# Side-chain choices in a minibinder for UreF

The target was UreF from Cereibacter sphaeroides, an accessory protein involved in urease maturation. Its modelled binding site was mostly helical, with a short loop, and combined nonpolar side chains and exposed backbone with several charged residues.

Target sequence: MSAALLSLVQWLSPAFPTGAFAYSHGLEWAISEGEVRDAASARRWIADVLAFGAGRTDAILLAHALRGHDPEALADLARALAPSAERLRETEEQGAAFAATVAALTGRDLPPRPLPVALGQAAAPLGLPVAEVLALMLHAFAANLVSAAVRFVPLGQTEGQAALAALHPLIEEIAAESAEAPLDAIGSAALRGDLAAMRHETQEVRIFKT

The binder was a 63-residue minibinder with two helices.

Starting sequence: SELERRLAEVDERSEYWNERFAAVYRFWKSGGQSEEVLEELERLSRLILDAFAEKRELYRALR

A model of the two together, with the target as the first chain:
Amino acid sequence: MSAALLSLVQWLSPAFPTGAFAYSHGLEWAISEGEVRDAASARRWIADVLAFGAGRTDAILLAHALRGHDPEALADLARALAPSAERLRETEEQGAAFAATVAALTGRDLPPRPLPVALGQAAAPLGLPVAEVLALMLHAFAANLVSAAVRFVPLGQTEGQAALAALHPLIEEIAAESAEAPLDAIGSAALRGDLAAMRHETQEVRIFKT
Amino acid sequence: SELERRLAEVDERSEYWNERFAAVYRFWKSGGQSEEVLEELERLSRLILDAFAEKRELYRALR
């Protein structure tokens, strides 16, 4: 296991001081409205956010930041993607806290940026395979949401872990797809593809889920 | 600034349309699966994407 991988695992851990990383994606509201009421509905809701919402869009932004694409342009895109002022503030604050902590640990000059861009800029020198970084980020994203479901639905701890494990194949699939996705795939193409699928089959669709 | 004011206006519209999309989508998921509901989802998605494009330009201009 490389020192690079250990750094990434540390940066993605719940203990890393980025703030309430998963708390604000609308899960608490979905629970209060009855949309999420058990492990199965929690898993489906989280899967939607990963596949069609913030999980996927963050993964694509992260992939481009890992490859050294213009971080200011990626930050503009991340800001434009935020579906609300609350979600924008959250990703900006988490990204700023993340960058400040990594800067303190490494002595690097890391400007504050929205979280997926800040993470990609920090992680680019680690030299890890892009799809693997994305999978670990998506796993941390999903794990935080499962933790929130355990607290607020509530779920049993083992029940929560089973839900997280059930998401592993989806996480791997999204990571592989997002690692190669162009930035154009974030906005128009993914949304139009989701709606086309709804016309032909029953399928859940979420735009910029929070 | 003027750019900041325009951005706040686009953000407000975008947030409203995202909330509408979520509500209409929940209705569709609950069994309201009609062509009219899909047409509304398509309309909202176009408004959201137009707002996204405008916000992207405004953030670039504010740099």
């Amino acid at each position: 296991m490389s020192a690079a991988l250990l750094s990434l695992v540390q940066w993605l851990s719940p203990a890393f001081p980025t703030g309430a990383f998963a708390y604000s994606h609308g899960l608490e509201w979905a629970i209060s409205e009855g949309e999420v009421r058990d492990a199965a509905s929690a898993r489906r809701w989280i899967a939607d956010v990963l596949a069609f919402g913030a999980g996927r869009t963050d993964a694509i932004l992260l992939a481009h930041a890992l490859r050294g694409h213009d971080p200011e342009a990626l930050a503009d895109l991340a800001r434009a993607l935020a579906p609300s002022a609350e979600r924008l503030r959250e990703t900006e604050e988490q990204g700023a806290a993340f960058a400040a902590t990594v800067a303190a640990l490494t002595g690097r000059d890391l400007p504050p940026r929205p979280l997926p861009v800040a993470l990609g800029q920090a992680a680019a020198p680690l030299g890890l395979p892009v799809a693997e970084v994305l999978a670990l980020m998506l796993h941390a994203f999903a794990a935080n949401l499962v933790s929130a479901a355990v607290r607020f639905v509530p779920l049993g701890q083992t029940e929560g872990q089973a839900a997280l494990a059930a998401l592993h194949p989806l996480i791997e699939e999204i990571a592989a797809e997002s690692a190669e996705a162009p930035l154009d795939a974030i906005g128009s193409a993914a949304l139009r593809g989701d709606l086309a699928a709804m016309r032909h089959e029953t399928q859940e669709v979420r735009i910029f889920k929070t | 600034s003027e750019l900041e004011r325009r951005l706040a206006e686009v953000d407000e519209r975008s947030e409203y349309w995202n909330e509408r999309f979520a509500a209409v989508y929940r209705f569709w998921k609950s069994g309201g699966q009609s062509e009219e509901v899909l047409e509304e989802l398509e309309r909202l998605s176009r408004l959201i994407l137009d707002a996204f494009a405008e916000k992207r330009e405004l953030y670039r201009a504010l740099r």

All structures were computed, and each outcome came from comparing predicted interfaces, with nothing measured. Each candidate was made from, and compared with, the best design so far, called the parent. Below, target residues are labelled as such, and all others belong to the binder.

## 1. Y59F

Y59, on the second helix, lay against target D76, R79 and A80. The predicted binding call for Y59F was a loss, and the parent was kept. The candidate could not be placed reliably on the target. Phenylalanine lacks only the hydroxyl, so that group may have suited the charged surroundings.

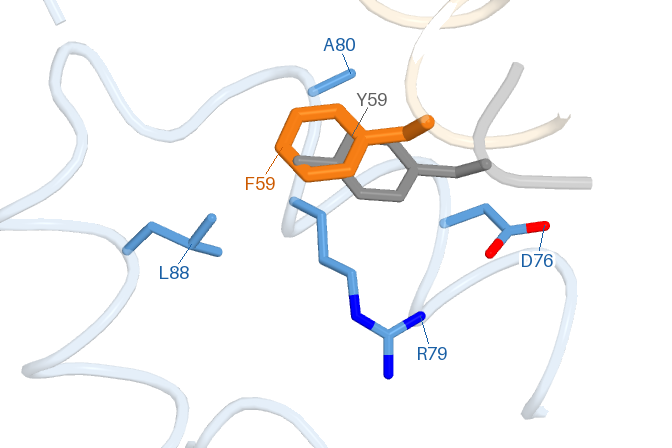
Y59F is shown with the old side chain in gray, the new one in orange, and target D76, R79, A80 and L88 in blue. Here and below, any dashes link polar atoms that lie close in one sampled model; the discussion ignores those that don't recur across predictions.

## 2. S45Y+Y59L

On the second helix, S45 touched target L191, while Y59 covered target D76, R79 and A80. Relative to the parent, S45Y+Y59L seemed to disfavor complex formation in the prediction, and it was dropped. No dependable arrangement emerged. Crowding at position 45 or loss of the tyrosine at 59 could each have contributed.

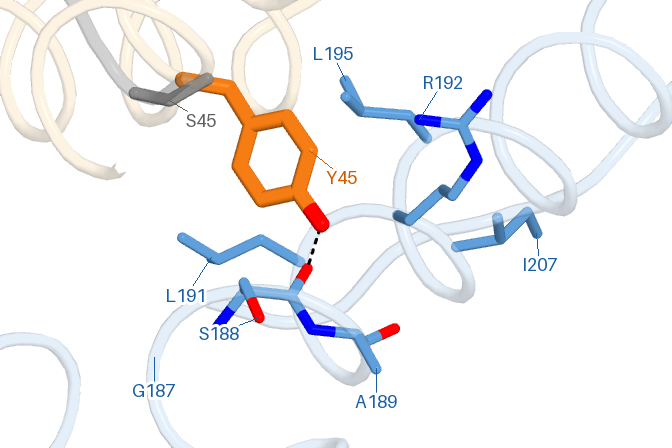
S45Y is shown among target residues including G187, S188, L191 and L195.

## 3. K55R+R60P

K55, on the second helix, hydrogen-bonded to the backbone of target A80 and A82, and R60 grazed target D76. With K55R+R60P in place, the binder was predicted to bind worse, so the parent stayed. The new contacts were uncertain. Proline tends to disrupt helices, and arginine may fit a lysine's backbone site poorly, but these effects were not separated.

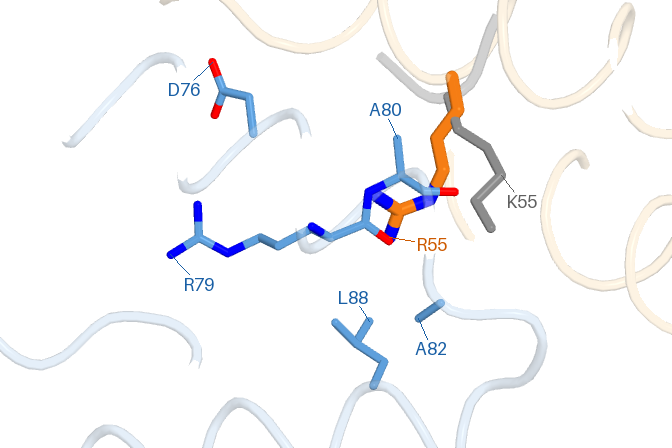
K55R is laid onto the parent's pose, beside target D76, R79, A80, A82 and L88.

## 4. N18I+W28Q

On the first helix, N18 rested on target P83 and W28 on target M198. N18I+W28Q was flagged as probably looser than the parent in the model, and was set aside. Its placement was unresolved. Removing a broad ring from a methionine may have cost nonpolar packing, although N18I could also have been responsible.

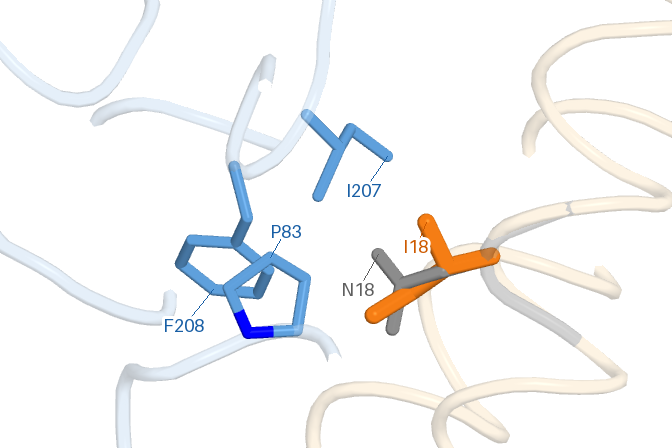
N18I is overlaid on the parent's pose, with target P83, I207 and F208.

## 5. Y25N+L49Q

Y25, on the first helix, contacted target M198, E204, V205 and R206 and hydrogen-bonded to the backbone of target V205. L49, on the second, lay over target G187, S188 and L191. The computed summary for Y25N+L49Q was an improvement, and this candidate became the parent.

N25 only brushed target M198, while Q49 packed against target G187 and S188 and hydrogen-bonded to their backbone. Elsewhere, R26 reached target E35 and L41 reached target L195, while S45 lost its packing with target L191 and R63 with target D76. An amide suits exposed backbone, and a smaller residue at 25 may have let the helices resettle, but neither substitution was made alone.

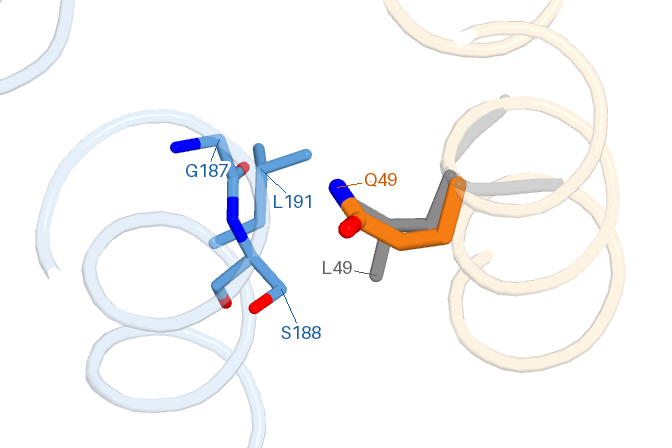
L49Q is shown with target G187, S188 and L191.

## 6. K55F

K55 still lay against target A80 and bonded to the backbone of target A80 and A82. The predicted call for K55F was a large loss, and the parent was retained. No trustworthy complex was obtained. A phenyl ring cannot donate hydrogen bonds to backbone carbonyls, so the substitution probably removed a polar anchor.

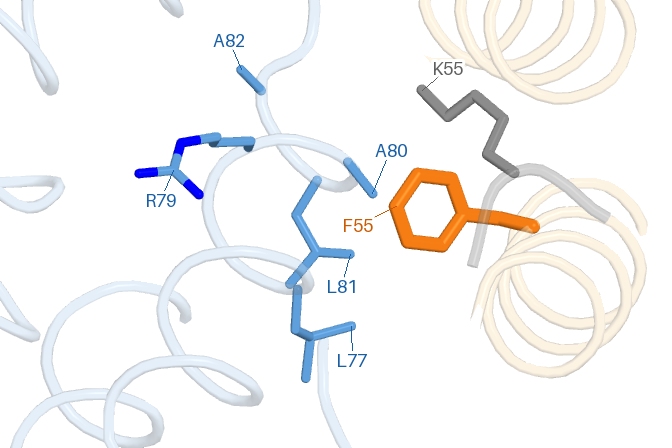
K55F is shown beside target L77 and R79 through A82.

## 7. D11K

D11, on the first helix, had no consistent contact with the target. Relative to the parent, D11K was predicted to disfavor complex formation strongly, and this candidate was discarded. Its binding geometry was uncertain. The substitution reversed a charge, but the contacts did not explain the result.

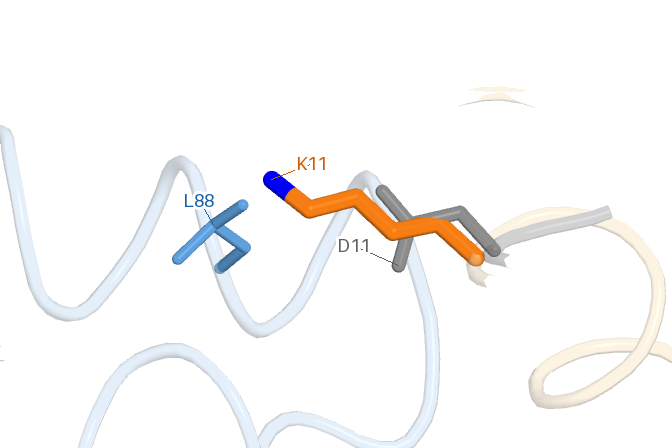
D11K is superimposed on the parent's pose, with target L88.

## 8. L38D+S45V

L38, early in the second helix, sat against target M198 and R199, while S45 now only skimmed target L191 and L195. With L38D+S45V in place, the binder was expected to bind far worse, and the pair was dropped. The model gave no reliable placement. Burying a carboxylate against methionine was a plausible cost, though valine's low helix propensity may also have mattered.

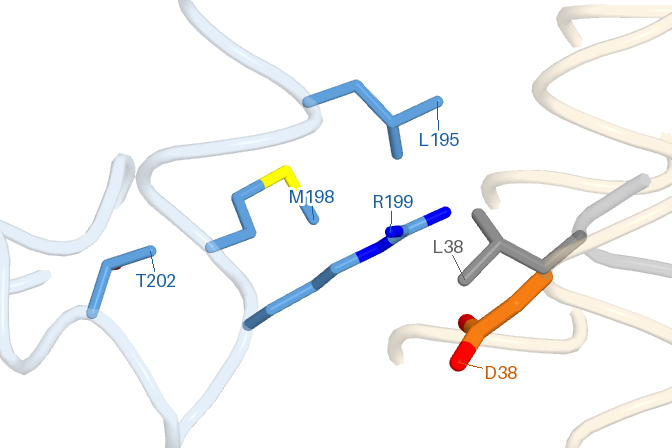
L38D is shown with target L195, M198, R199 and T202.

## 9. R56Y

R56, on the second helix, leaned on target L77. R56Y was flagged as probably tighter than the parent in the prediction, and was carried forward. Y56 contacted both target L77 and D76, and R60 also settled against target D76. The ring probably offered the leucine a broader nonpolar face, while remaining compatible with the polar neighbor.

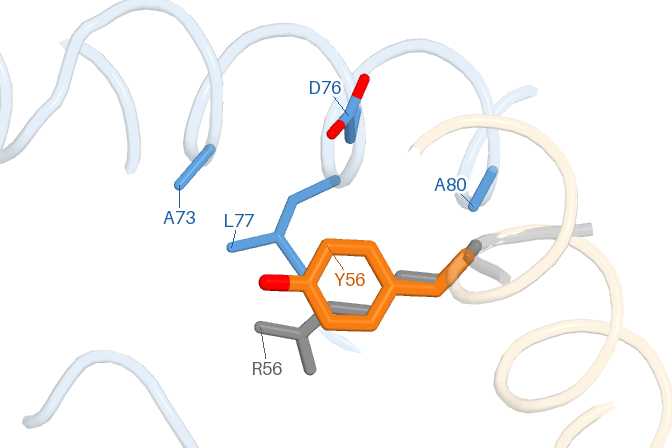
R56Y is shown with target A73, D76, L77 and A80.

## 10. S14V+E42D

S14, on the first helix, scarcely reached target P83, and E42, on the second, formed a salt bridge with target R199. In summary, S14V+E42D was a large predicted setback and was not kept. No new contacts could be assigned with confidence. The shorter aspartate may have struggled to reach the arginine, but an effect of S14V could not be excluded.

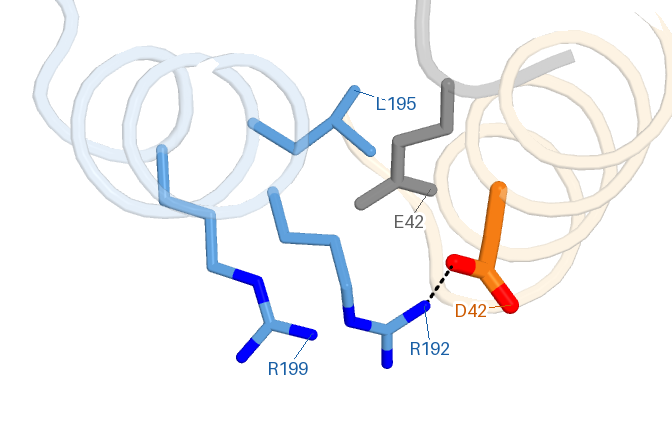
E42D is shown with target R192, L195 and R199.

## 11. Q49L

In the current parent, Q49 made only light contact with target G187 and S188. The computed binding call for Q49L, which restored the starting residue, was essentially no change, so Q49 stayed. L49 lay against target G187 and L191. The position apparently accepted either side chain, hinting that candidate 5 owed more to Y25N, although the parent had changed since then.

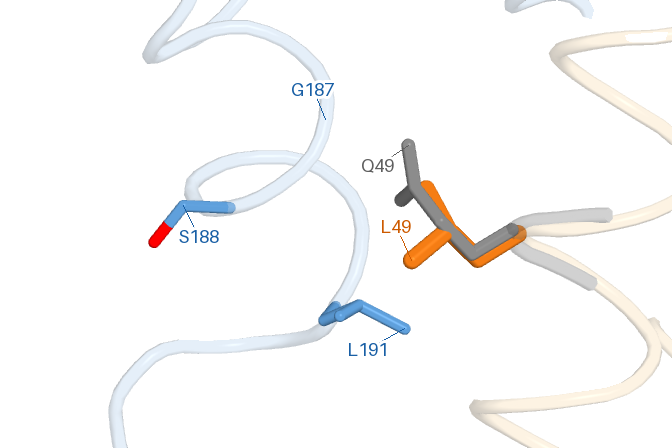
Q49L is shown beside target G187, S188 and L191.

## 12. D11K+F52I

D11 still lacked a steady target partner, while F52, on the second helix, covered target L77, A80 and L81. Relative to the parent, D11K+F52I seemed to favor complex formation in the model, and both substitutions were carried forward.

K11 grazed target L88, I52 contacted target A80 and L81, and R63 regained its packing against target D76. The smaller isoleucine may have fitted this nonpolar patch more easily. D11K alone had fared far worse, which pointed toward F52I, but that was on an earlier parent and F52I was never tried alone.

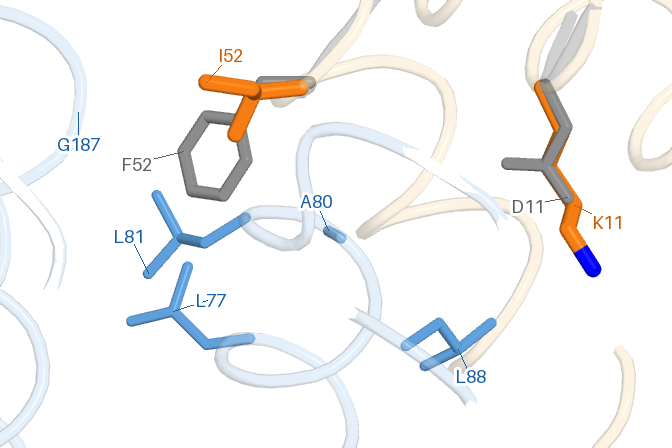
F52I and D11K are shown with target L77, A80, L81, L88 and G187.

## 13. E15L+K55V

E15, on the first helix, touched target S84 and hydrogen-bonded to the backbone of target A85, while K55 bonded to that of target A80 and A82. With E15L+K55V in place, predicted binding was far worse, and the parent stood. The complex was poorly defined. Neither new side chain could form hydrogen bonds, a likely cost that agreed with the K55F result.

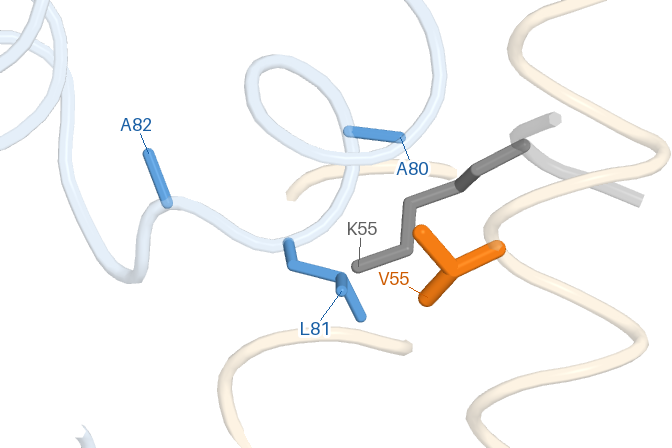
K55V is shown with target A80, L81 and A82.

## 14. N18H+S45D

N18 rested on target P83, and S45 lightly touched target L191 and L195. N18H+S45D was flagged as probably indistinguishable from the parent in predicted binding, and was not adopted. H18 kept the proline contact and D45 met both leucines more fully, while Q49 lost its packing with target S188. The cost of placing a charge beside leucines may have offset the added contact.

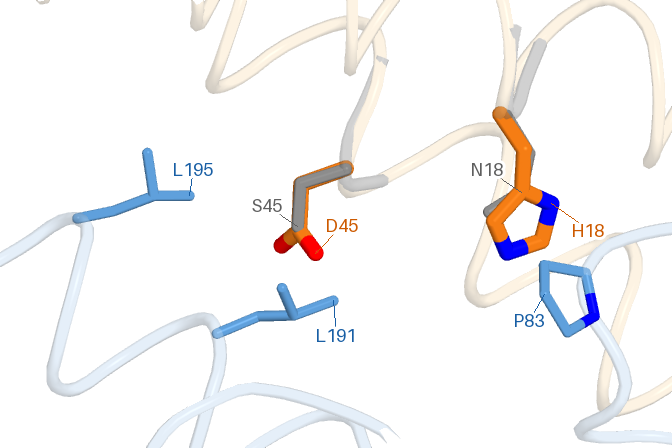
S45D and N18H are shown with target P83, L191 and L195.

## 15. E15L+W28N

E15 engaged target S84 and the backbone of target A85, and W28 lay on target M198. The modelled summary for E15L+W28N was a setback, leaving the parent in place.

L15 still touched target S84 but made no hydrogen bond, and N28 hardly reached target M198. Q33 gained a hydrogen bond to target T202, and S45 packed against target L191. These additions apparently failed to compensate for the missing backbone bond, the missing ring, or both.

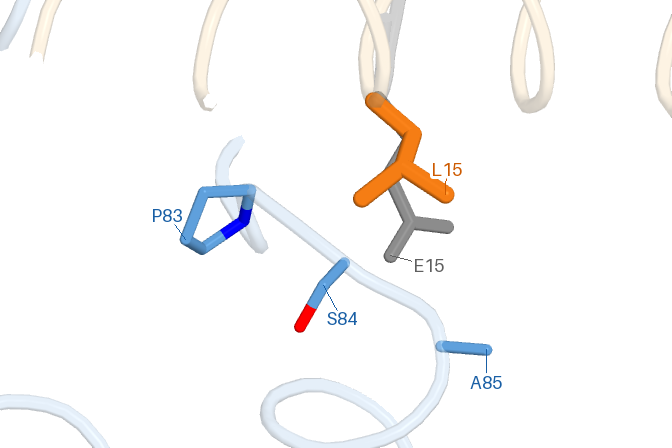
E15L is shown with target P83, S84 and A85.

## 16. S14Y+N18W

S14 and N18 sat a helical turn apart, the first brushing target P83 and the second resting on it. The predicted binding call for S14Y+N18W was a large loss, and the pair was rejected.

Y14 contacted target A82 and P83 and hydrogen-bonded to the backbone of target L81 and A82. W18 reached target P83, L191 and F208, while K29 lost a salt bridge with target D48. Two bulky rings may have shifted the first helix, but the contacts alone did not explain so large a loss.

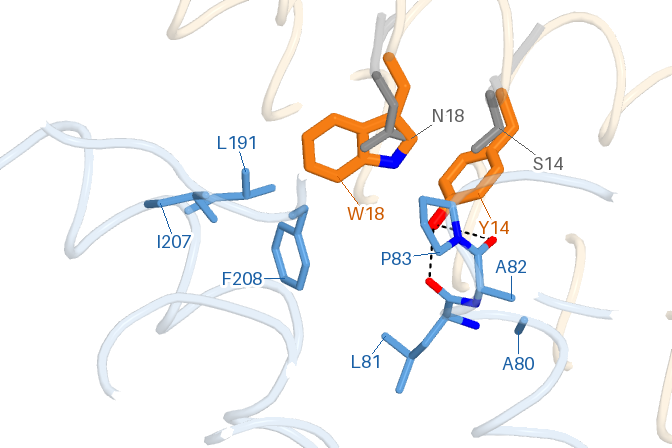
N18W and S14Y are shown among target residues including L81, A82, P83, L191 and F208.

## The final design

The best design was candidate 12, which carried D11K+Y25N+L49Q+F52I+R56Y. It ranked far above the start in predicted binding, and its interface was modelled with confidence.

Final sequence: SELERRLAEVKERSEYWNERFAAVNRFWKSGGQSEEVLEELERLSRLIQDAIAEKYELYRALR

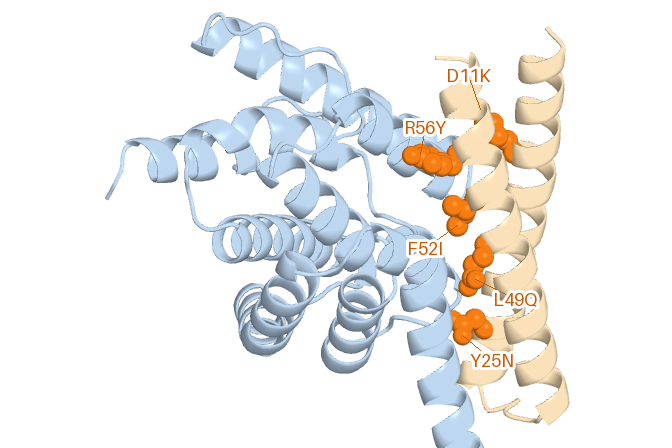
The whole final complex is shown with the target in pale blue, the binder in pale orange, and side chains that differ from the start as orange spheres.

## What the predictions favored

Along target D76 to A82, the predictions favored a compact nonpolar residue at 52, lysine at 55 to bond with the backbone, and tyrosines at 56 and 59. Single substitutions supported the choices at 55, 56 and 59, whereas isoleucine at 52 arrived together with lysine at 11. R63 added a salt bridge to target D76.

Around target L195, M198 and R199, the preferred design used nonpolar W28, L38 and L41, with binder E35 and E42 pairing with the arginine. Near target P83 to A85, it used a hydrogen-bonding glutamate at 15 and a modestly sized residue at 18. These preferences were less certain, since they rested on paired substitutions or on contacts alone. Position 49 accepted glutamine or leucine, and position 25 did not need a ring.

The predictions argued against removing the hydrogen-bond donor at 55 or the hydroxyl at 59. Paired substitutions also cautioned against leucine at 15, smaller polar residues at 28, aspartate at 38 or 42, proline in the second helix, and large rings at both 14 and 18, even where those rings added contacts.